The target was a SpoVG family protein from Bacillota.

Target sequence: MATKQSENGQKKKAPAFSAKIDALCDTGSSTKAFASVCISGRFVVRDIAVMEGKNGLFARMPCRSYQDRHGNTHYSDTFFPLNANDRTAINEAVLSAYQQELEQSEAEGLDESEDASEGMAPQM

Starting minibinder sequence: SPEDDAIEIYWLLQEALAKERDKHEFTADEALDIMDMMARRMNKIREVAAKFPGPLSDAEFNRVFDEQMAELMRDYAELLAKKAARSQ

Co-folded model of the target and the binder:
């Protein structure tokens, strides 16, 4: 039985999901932004979309599409959270990053300087 | 648009199914079968939504959601039956 818990510095583990907004979209569109999520500091998923639906904002998983021999378009998710906790956590991380990006964008609209600081995620 | 409505319905079905999935443990192969089931479901939702000339009303949205949820749960029950049969 091996224990690695006694090593110094283990308390700074990467969060399970960390999100970043890659692009803001036209305010008139139901697609509001595109995001990336880093999983445990080890994997990155791109092309997550922030969508506004009838029931509020949600994070759509990336998908690919293809057209079959009859001309019908088919979509398939390329990334799929298996449990409810991970699904909720990814969604919350993406939407939190989106809200922070909107707040930063509004502040920059009042400020004459260029500020390229992305990833200023809100602290709880 | 009807396409955006289809995407949102699918997302809500994923939420409901995730809660049901948490009641069981699945092998990696079974998880891939679930992913294939959901892909087929998304495509059926898109077919239904595409028959509407514009965005679904709230009543239409809820009706499509309820119908698709019922069909999804039947597909999921078949997947669970296959899982149970393999334990024998």
């Amino acid at each position: 039985m091996a224990t690695k818990q006694s090593e110094n510095g283990q308390k700074k583990k990467a969060p399970a999901f960390s999100a970043k907004i890659d692009a803001l979209c036209d305010t008139g569109s139901s697609t509001k932004a595109f995001a990336s999520v880093c999983i445990s500091g080890r994997f990155v998923v791109r092309d997550i979309a922030v969508m506004e639906g009838k029931n509020g904002l949600f994070a759509r998983m990336p998908c690919r599409s293809y057209q079959d021999r009859h001309g019908n378009t088919h979509y398939s998710d390329t990334f799929f959270p298996l449990n409810a906790n991970d699904r909720t956590a990814i969604n919350e991380a993406v939407l939190s990053a989106y809200q922070q990006e909107l707040e930063q964008s509004e502040a920059e609209g009042l400020d004459e300087s260029e500020d390229a600081s992305e990833g200023m995620a809100p602290q709880m | 648009s009807p396409e955006d409505d289809a995407i949102e319905i699918y997302w809500l079905l994923q939420e409901a199914l995730a809660k049901e999935r948490d009641k069981h443990e699945f092998t990696a192969d079974e998880a891939l079968d679930i992913m294939d089931m959901m892909a087929r479901r998304m495509n059926k939702i898109r077919e239904v939504a595409a028959k509407f000339p514009g965005p679904l009303s709230d009543a239409e949205f809820n009706r499509v959601f309820d119908e698709q949820m019922a069909e999804l749960m039947r597909d999921y029950a078949e997947l669970l039956a296959k899982k149970a049969a393999r334990s024998q």

All structures and binding changes described here were computed predictions, not measurements.

In round 1, Ala18His/Ala39Tyr was flagged for a predicted loss of affinity. His18 reached beyond target Ala84 to Asn83 and Arg87, and Tyr39 added target Tyr75 to its contact with Ser76. However, binder Trp11 and Gln14 lost their hydrogen bonds to target Ala59 and Asp77, suggesting that the added bulk unsettled the first helix. The pair was discarded.

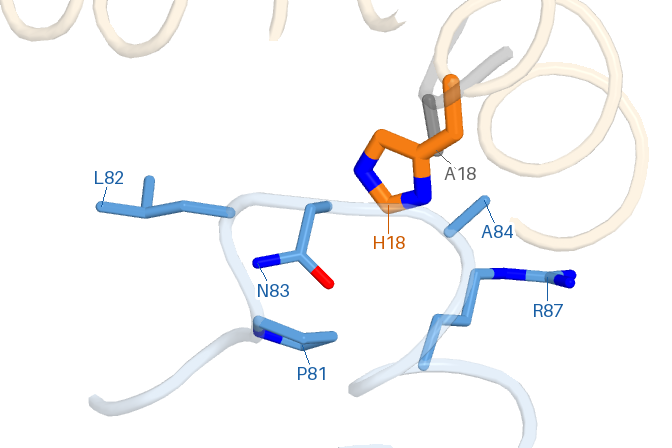
Ala18His beside target Asn83, Ala84 and Arg87, with the old side chain gray, the new one orange and target residues blue. Dashes in these pictures mark polar contacts in a single prediction; the description keeps to bonds found in a majority of the models.

Round 2 tried Leu56Val, whose predicted binding was about that of the best design so far, and it was not kept. This binder loop residue hydrogen-bonded to target Lys54 through its backbone, which either side chain allowed.

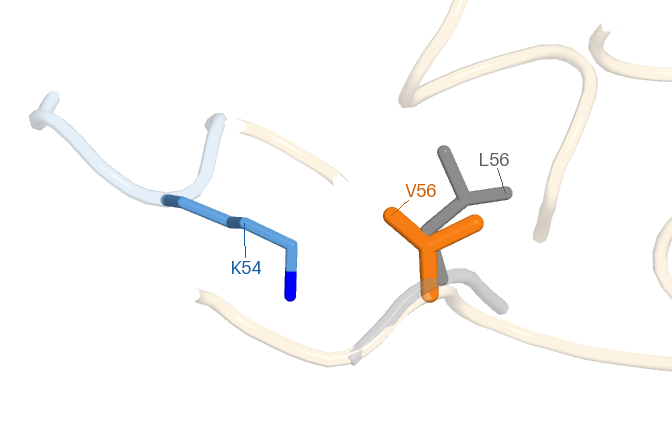
Leu56Val near target Lys54.

Consider Trp11Phe/Asp22Glu, which in round 3 left modelled binding essentially unchanged. Phe11 still lay against target Phe58 and Asn91, but lacked the indole NH to bond to the Ala59 backbone and lost contact with Arg87. Glu22 gave up the hydrogen bond to the backbone of target Ala84. These bonds appeared dispensable here, although the pair was not adopted.

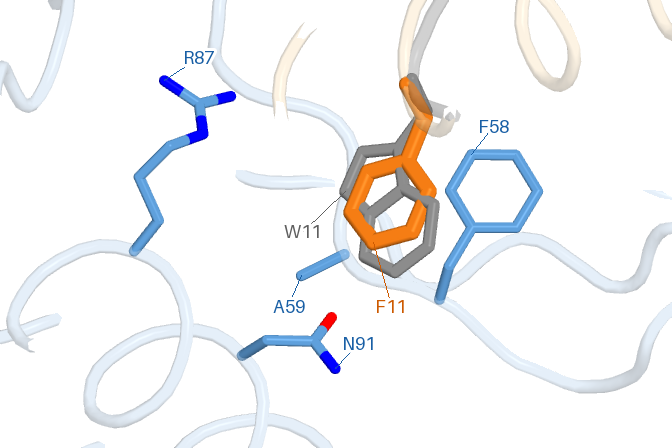
Trp11Phe among target Phe58, Ala59, Arg87 and Asn91.

In round 4, Leu13Ile/Met73Lys brought a predicted affinity gain and was carried forward. Neither position, in the binder's first and third helices respectively, touched the target consistently before or after, so the contacts did not explain the gain.

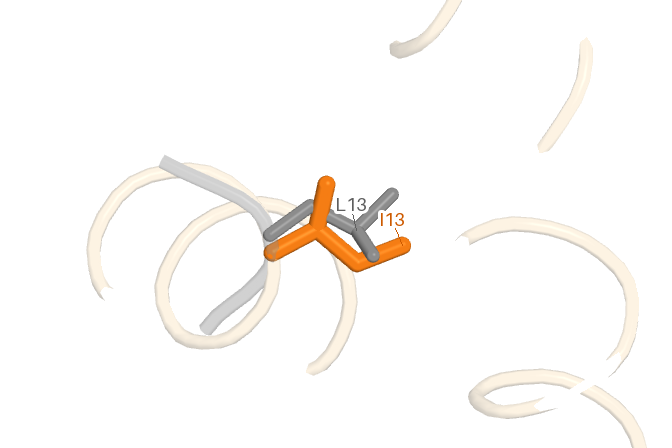
Leu13Ile, with no target residue close enough to draw.

Round 5 introduced Met35Leu/Phe61Leu, predicted to bind far more loosely than the best design so far. Binder Met35 had rested on target Phe80, and binder Phe61 on target Lys54. Both contacts vanished as the binder took a different pose, with Leu61 only grazing target Arg69. The pair was rejected, with neither mutation separately to blame.

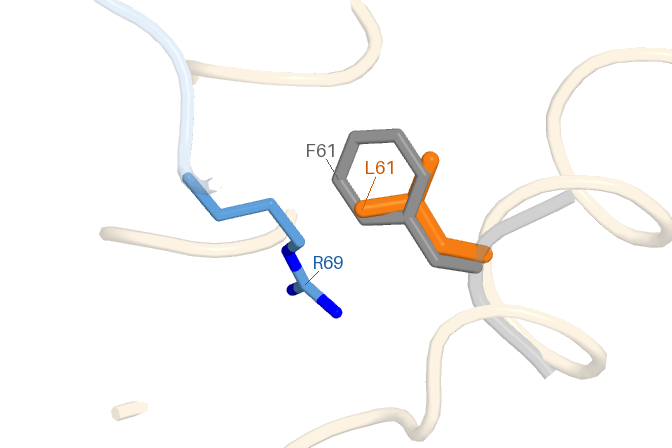
Phe61Leu near target Arg69, with the old binder laid onto the new pose.

Phe26Leu/Arg46Glu, in round 6, worsened computed binding and was dropped. Leu26, in a binder loop, made only a glancing contact with target Leu82. In the second helix, Glu46 stayed against target Tyr75 but lost arginine's packing and hydrogen bond with target Thr73. A shorter, acidic side chain may have suited this spot poorly.

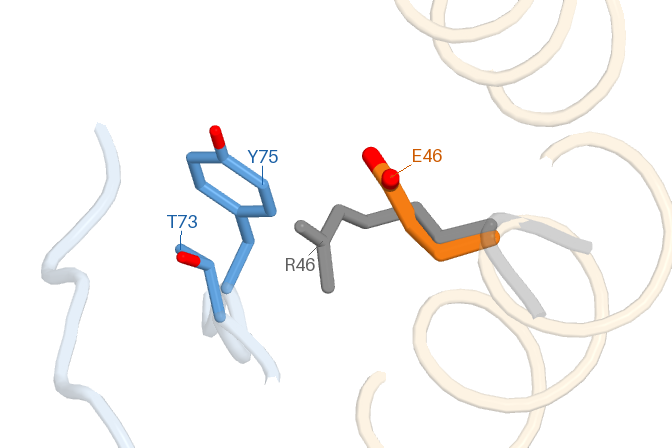
Arg46Glu beside target Thr73 and Tyr75.

Round 7 tested Arg21Met, which registered a gain in predicted affinity and was kept. Methionine preserved the packing against target Phe80 and Leu82 while giving up hydrogen bonds to the backbone of Pro81 and Leu82. Binder Arg46 also let go of target Thr73. A plausible reading was that the hydrophobic patch preferred a neutral partner to a charged group that is costly to remove from water.

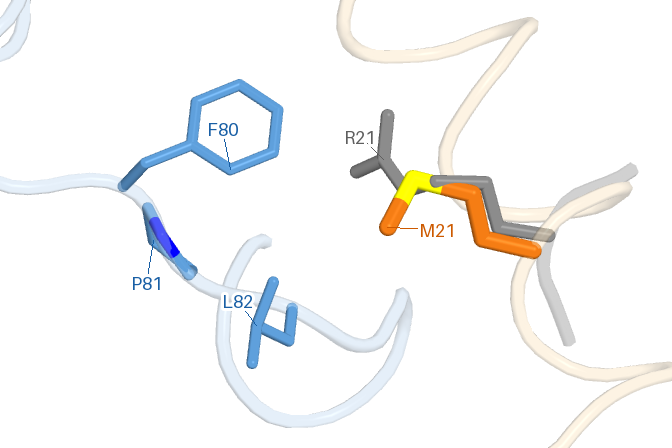
Arg21Met against target Phe80, Pro81 and Leu82.

With Ile7Tyr/Asp22Glu in round 8, binding was predicted to be much looser, and the pair was rejected. Binder Ile7 had fitted against target Met51, Phe58 and Arg60, whereas tyrosine retained only Arg60. Glu22 again lost the bond to target Ala84. Because Asp22Glu had been tolerated in round 3, suspicion fell mainly on Ile7Tyr.

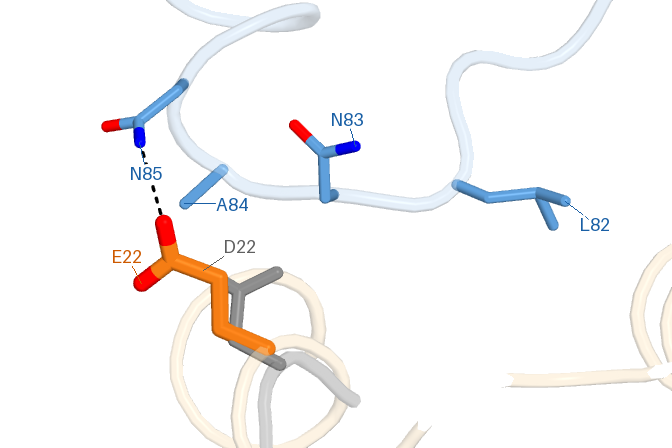
Asp22Glu near target Leu82, Asn83, Ala84 and Asn85.

Consider round 9 and Ile7Met/Gln14Glu, which weakened modelled binding and was discarded. Met7 only brushed target Phe58 and Arg60. Glu14 gained a salt bridge to target Arg87, but placed a negative charge beside target Asp77, where glutamine had made a hydrogen bond. Poorer packing and charge repulsion could both have contributed.

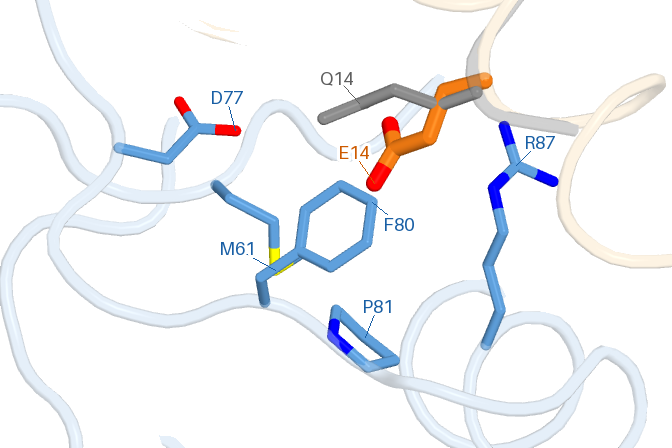
Gln14Glu among target Asp77, Phe80 and Arg87.

In round 10, Ile7Met/Leu12Val showed a predicted affinity loss and was set aside. Val12 gave up only a faint contact with target Asn55, while Met7 again failed to reproduce isoleucine's packing. The recurrence suggested that the surface formed by target Met51, Phe58 and Arg60 favored a compact, branched side chain.

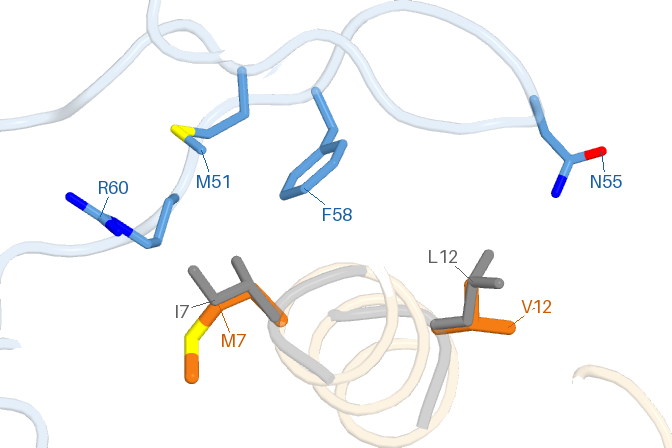
Ile7Met/Leu12Val with target Met51, Asn55, Phe58 and Arg60.

Round 11 made Glu8Trp/Met38Tyr, expected to bind far more weakly than the best design so far. Trp8 still covered target Gly53, Lys54 and Phe58, but lost glutamate's hydrogen bonds to the Lys54 and Asn55 backbone and the Asn55 side chain. An indole cannot accept such bonds as a carboxylate does. Tyr38 remained on target Phe80, although binder Gln14 and Met21 lost touch with that ring. Neither mutation was kept.

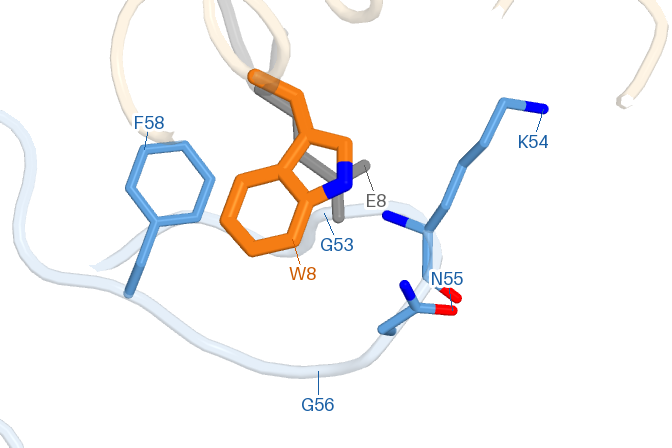
Glu8Trp beside target Gly53, Lys54, Asn55 and Phe58.

Glu15Gly/Ala31Glu, in round 12, left computed binding about where it was and was not adopted. Binder position 15 only skimmed target Arg87 in either form, so there was little to lose. Glu31 leaned on target Leu82 as alanine had, presumably through its methylene groups.

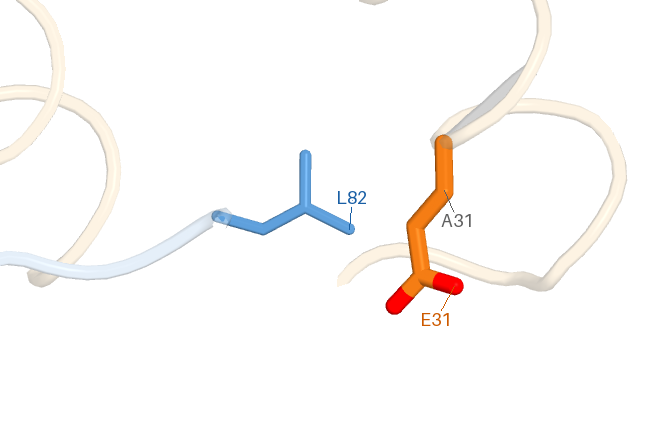
Ala31Glu near target Leu82, with the old binder laid onto the new pose.

In round 13, Arg46Tyr/Leu56Pro was flagged for lower predicted affinity and dropped. Tyr46 kept the contact with target Tyr75 and added a hydrogen bond to target Arg60, while Pro56 preserved the backbone bond to target Lys54. The contacts offered no clear explanation, although proline may have constrained the binder's loop.

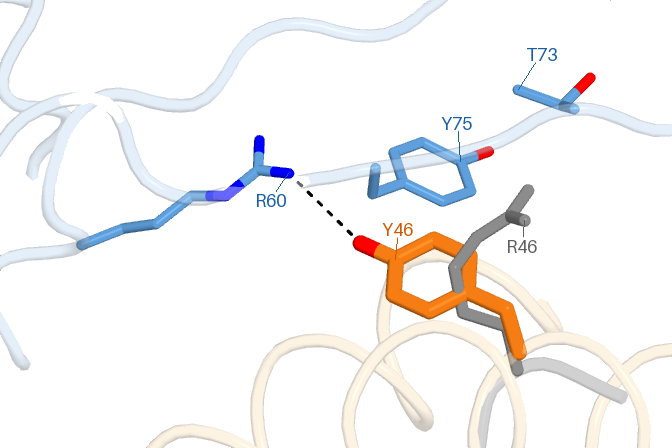
Arg46Tyr among target Arg60, Thr73 and Tyr75.

Round 14 introduced Glu15Gln/Ala31Tyr, predicted to bind more tightly than the best design so far, which it replaced. Gln15 settled against target Arg87, and Tyr31 offered target Leu82 an aromatic ring in place of a methyl group. Elsewhere, binder Ile34 gained target Phe80 and binder Arg46 regained its bond to target Thr73, while some contacts lapsed, including that of binder Met21 with Leu82. Fuller packing may have helped, but the credit could not be divided.

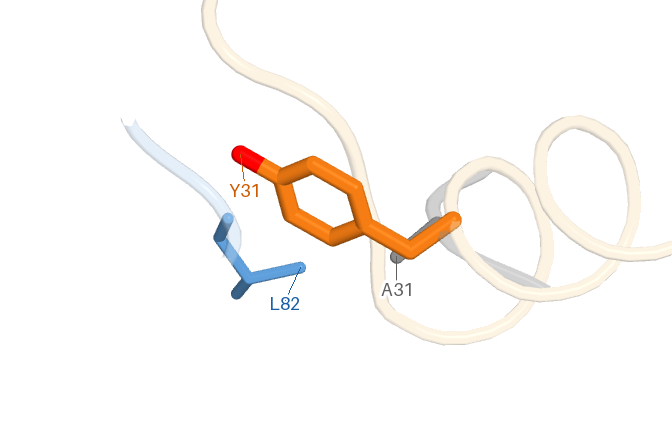
Ala31Tyr beside target Leu82.

Consider Asp22Ile/Met35Phe, which in round 15 sharply worsened modelled binding and was rejected. Nonpolar Ile22 still touched target Asn83 but could not hydrogen-bond to the Ala84 backbone. Phe35 stayed on target Phe80, yet binder Met21 lost that ring, and binder Ile7 and Trp11 lost target Met51 and Asn91, respectively. The disturbance apparently spread along the first helix.

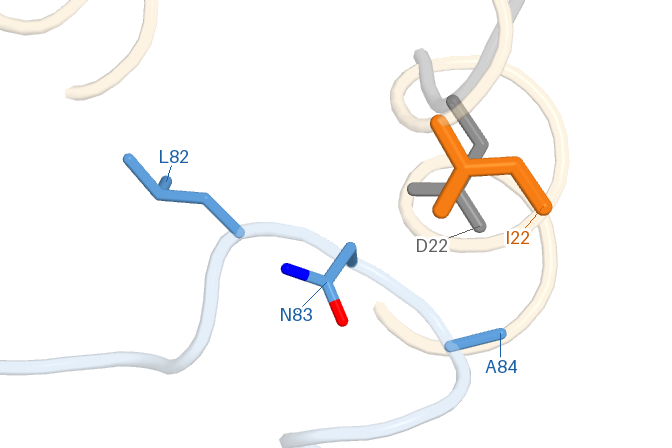
Asp22Ile near target Leu82, Asn83 and Ala84.

In round 16, Ala18Ser/Asn43Ala registered little change in predicted affinity and was not kept. Ser18 remained against target Ala84 and added a hydrogen bond to Arg87. Ala43 lost asparagine's contact with target His74 and its bond to the Tyr75 backbone. The effects may have cancelled, or both may have been small.

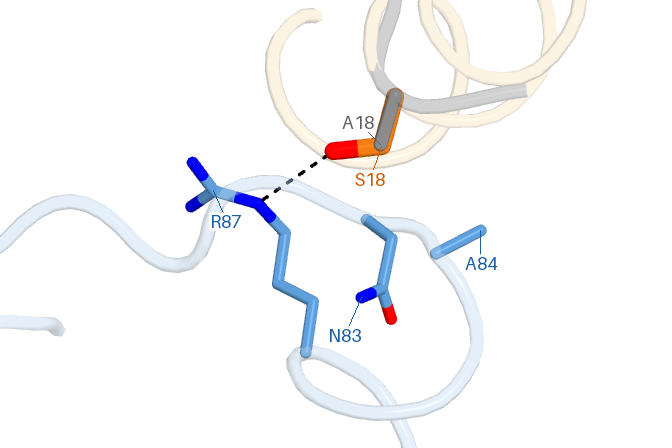
Ala18Ser beside target Asn83, Ala84 and Arg87.

Round 17 tried Glu8Tyr/Leu56Asn, which was predicted to bind far more loosely and was discarded. The binder could not be placed reliably, so its new contacts were unknown. As in round 11, an aromatic ring had replaced the carboxylate that held target Lys54 and Asn55, making position 8 the likelier cause.

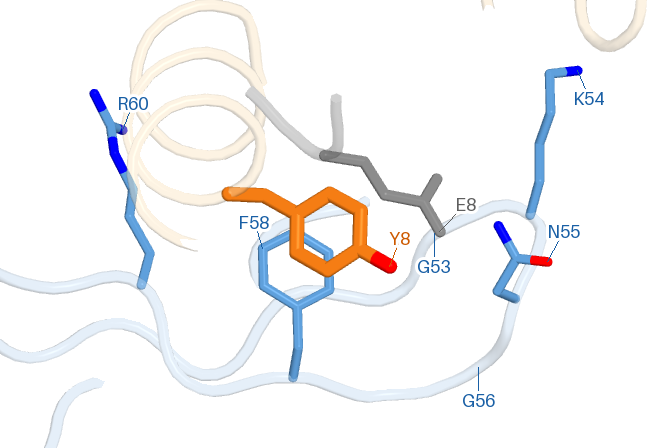
Glu8Tyr near target Gly53, Lys54, Asn55 and Phe58, with the variant laid onto the earlier design's pose.

Asp22Glu/Met35His, in round 18, weakened computed binding and was dropped. His35 touched target Phe80 and bonded to the backbone of target Asp77, but binder Tyr10 lost its own hold on Asp77. Glu22 once more lacked the bond to target Ala84. Given round 3, a polar ring replacing flexible methionine seemed the more probable culprit.

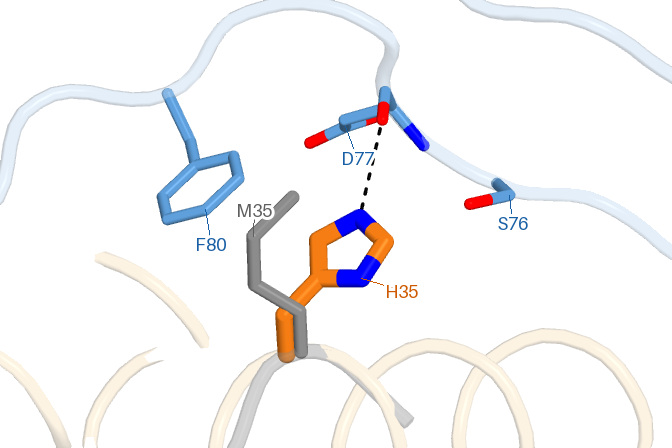
Met35His among target Ser76, Asp77 and Phe80.

In round 19, Asp4Ser/Arg46Tyr produced no clear shift in predicted affinity and was not adopted. Ser4 maintained the hydrogen bond to target Ser30, and Tyr46 exchanged a bond to target Thr73 for one to Arg60 while staying on Tyr75. This tolerance pointed toward Leu56Pro as the liability in round 13, although the backgrounds differed.

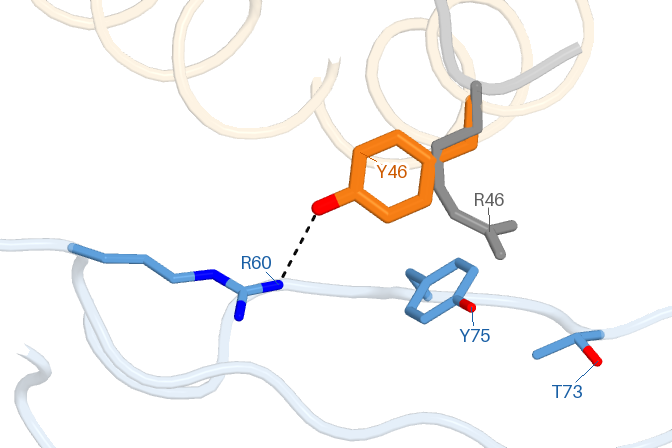
Arg46Tyr beside target Arg60, Thr73 and Tyr75.

The best design overall came from round 14. It carried Leu13Ile/Glu15Gln/Arg21Met/Ala31Tyr/Met73Lys, had a confidently modelled interface, and was predicted to bind far better than the starting design.

Final sequence: SPEDDAIEIYWLIQQALAKEMDKHEFTADEYLDIMDMMARRMNKIREVAAKFPGPLSDAEFNRVFDEQMAELKRDYAELLAKKAARSQ

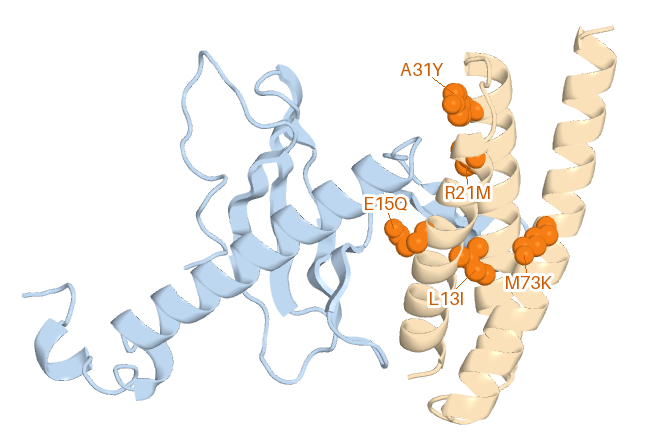
The final complex, with the target pale blue, the binder pale orange and side chains that differ from the start as orange spheres.

On the binder's first helix, the predictions favored a branched hydrophobic Ile7 against target Met51, Phe58 and Arg60, and a Glu8 carboxylate bonded to the target loop at Lys54 and Asn55. They also favored an aromatic residue at 11 against target Phe58, neutral Gln14 beside target Asp77, and a small residue at 18. Around target Phe80 and Leu82, they preferred a largely hydrophobic cluster of binder Met21, Tyr31, Ile34, Met35 and Met38, with polar Gln15 and Asp22 meeting target Arg87 and Ala84 nearby.

The changes to avoid, by these predictions, were aromatic residues at binder position 8, replacement of Ile7 or Met35, acids at 14 or 46, isoleucine at 22 and proline at 56. These cautions were inferred from paired mutations. The only gain isolated to a single position favored methionine over arginine at binder position 21, facing the target's hydrophobic patch.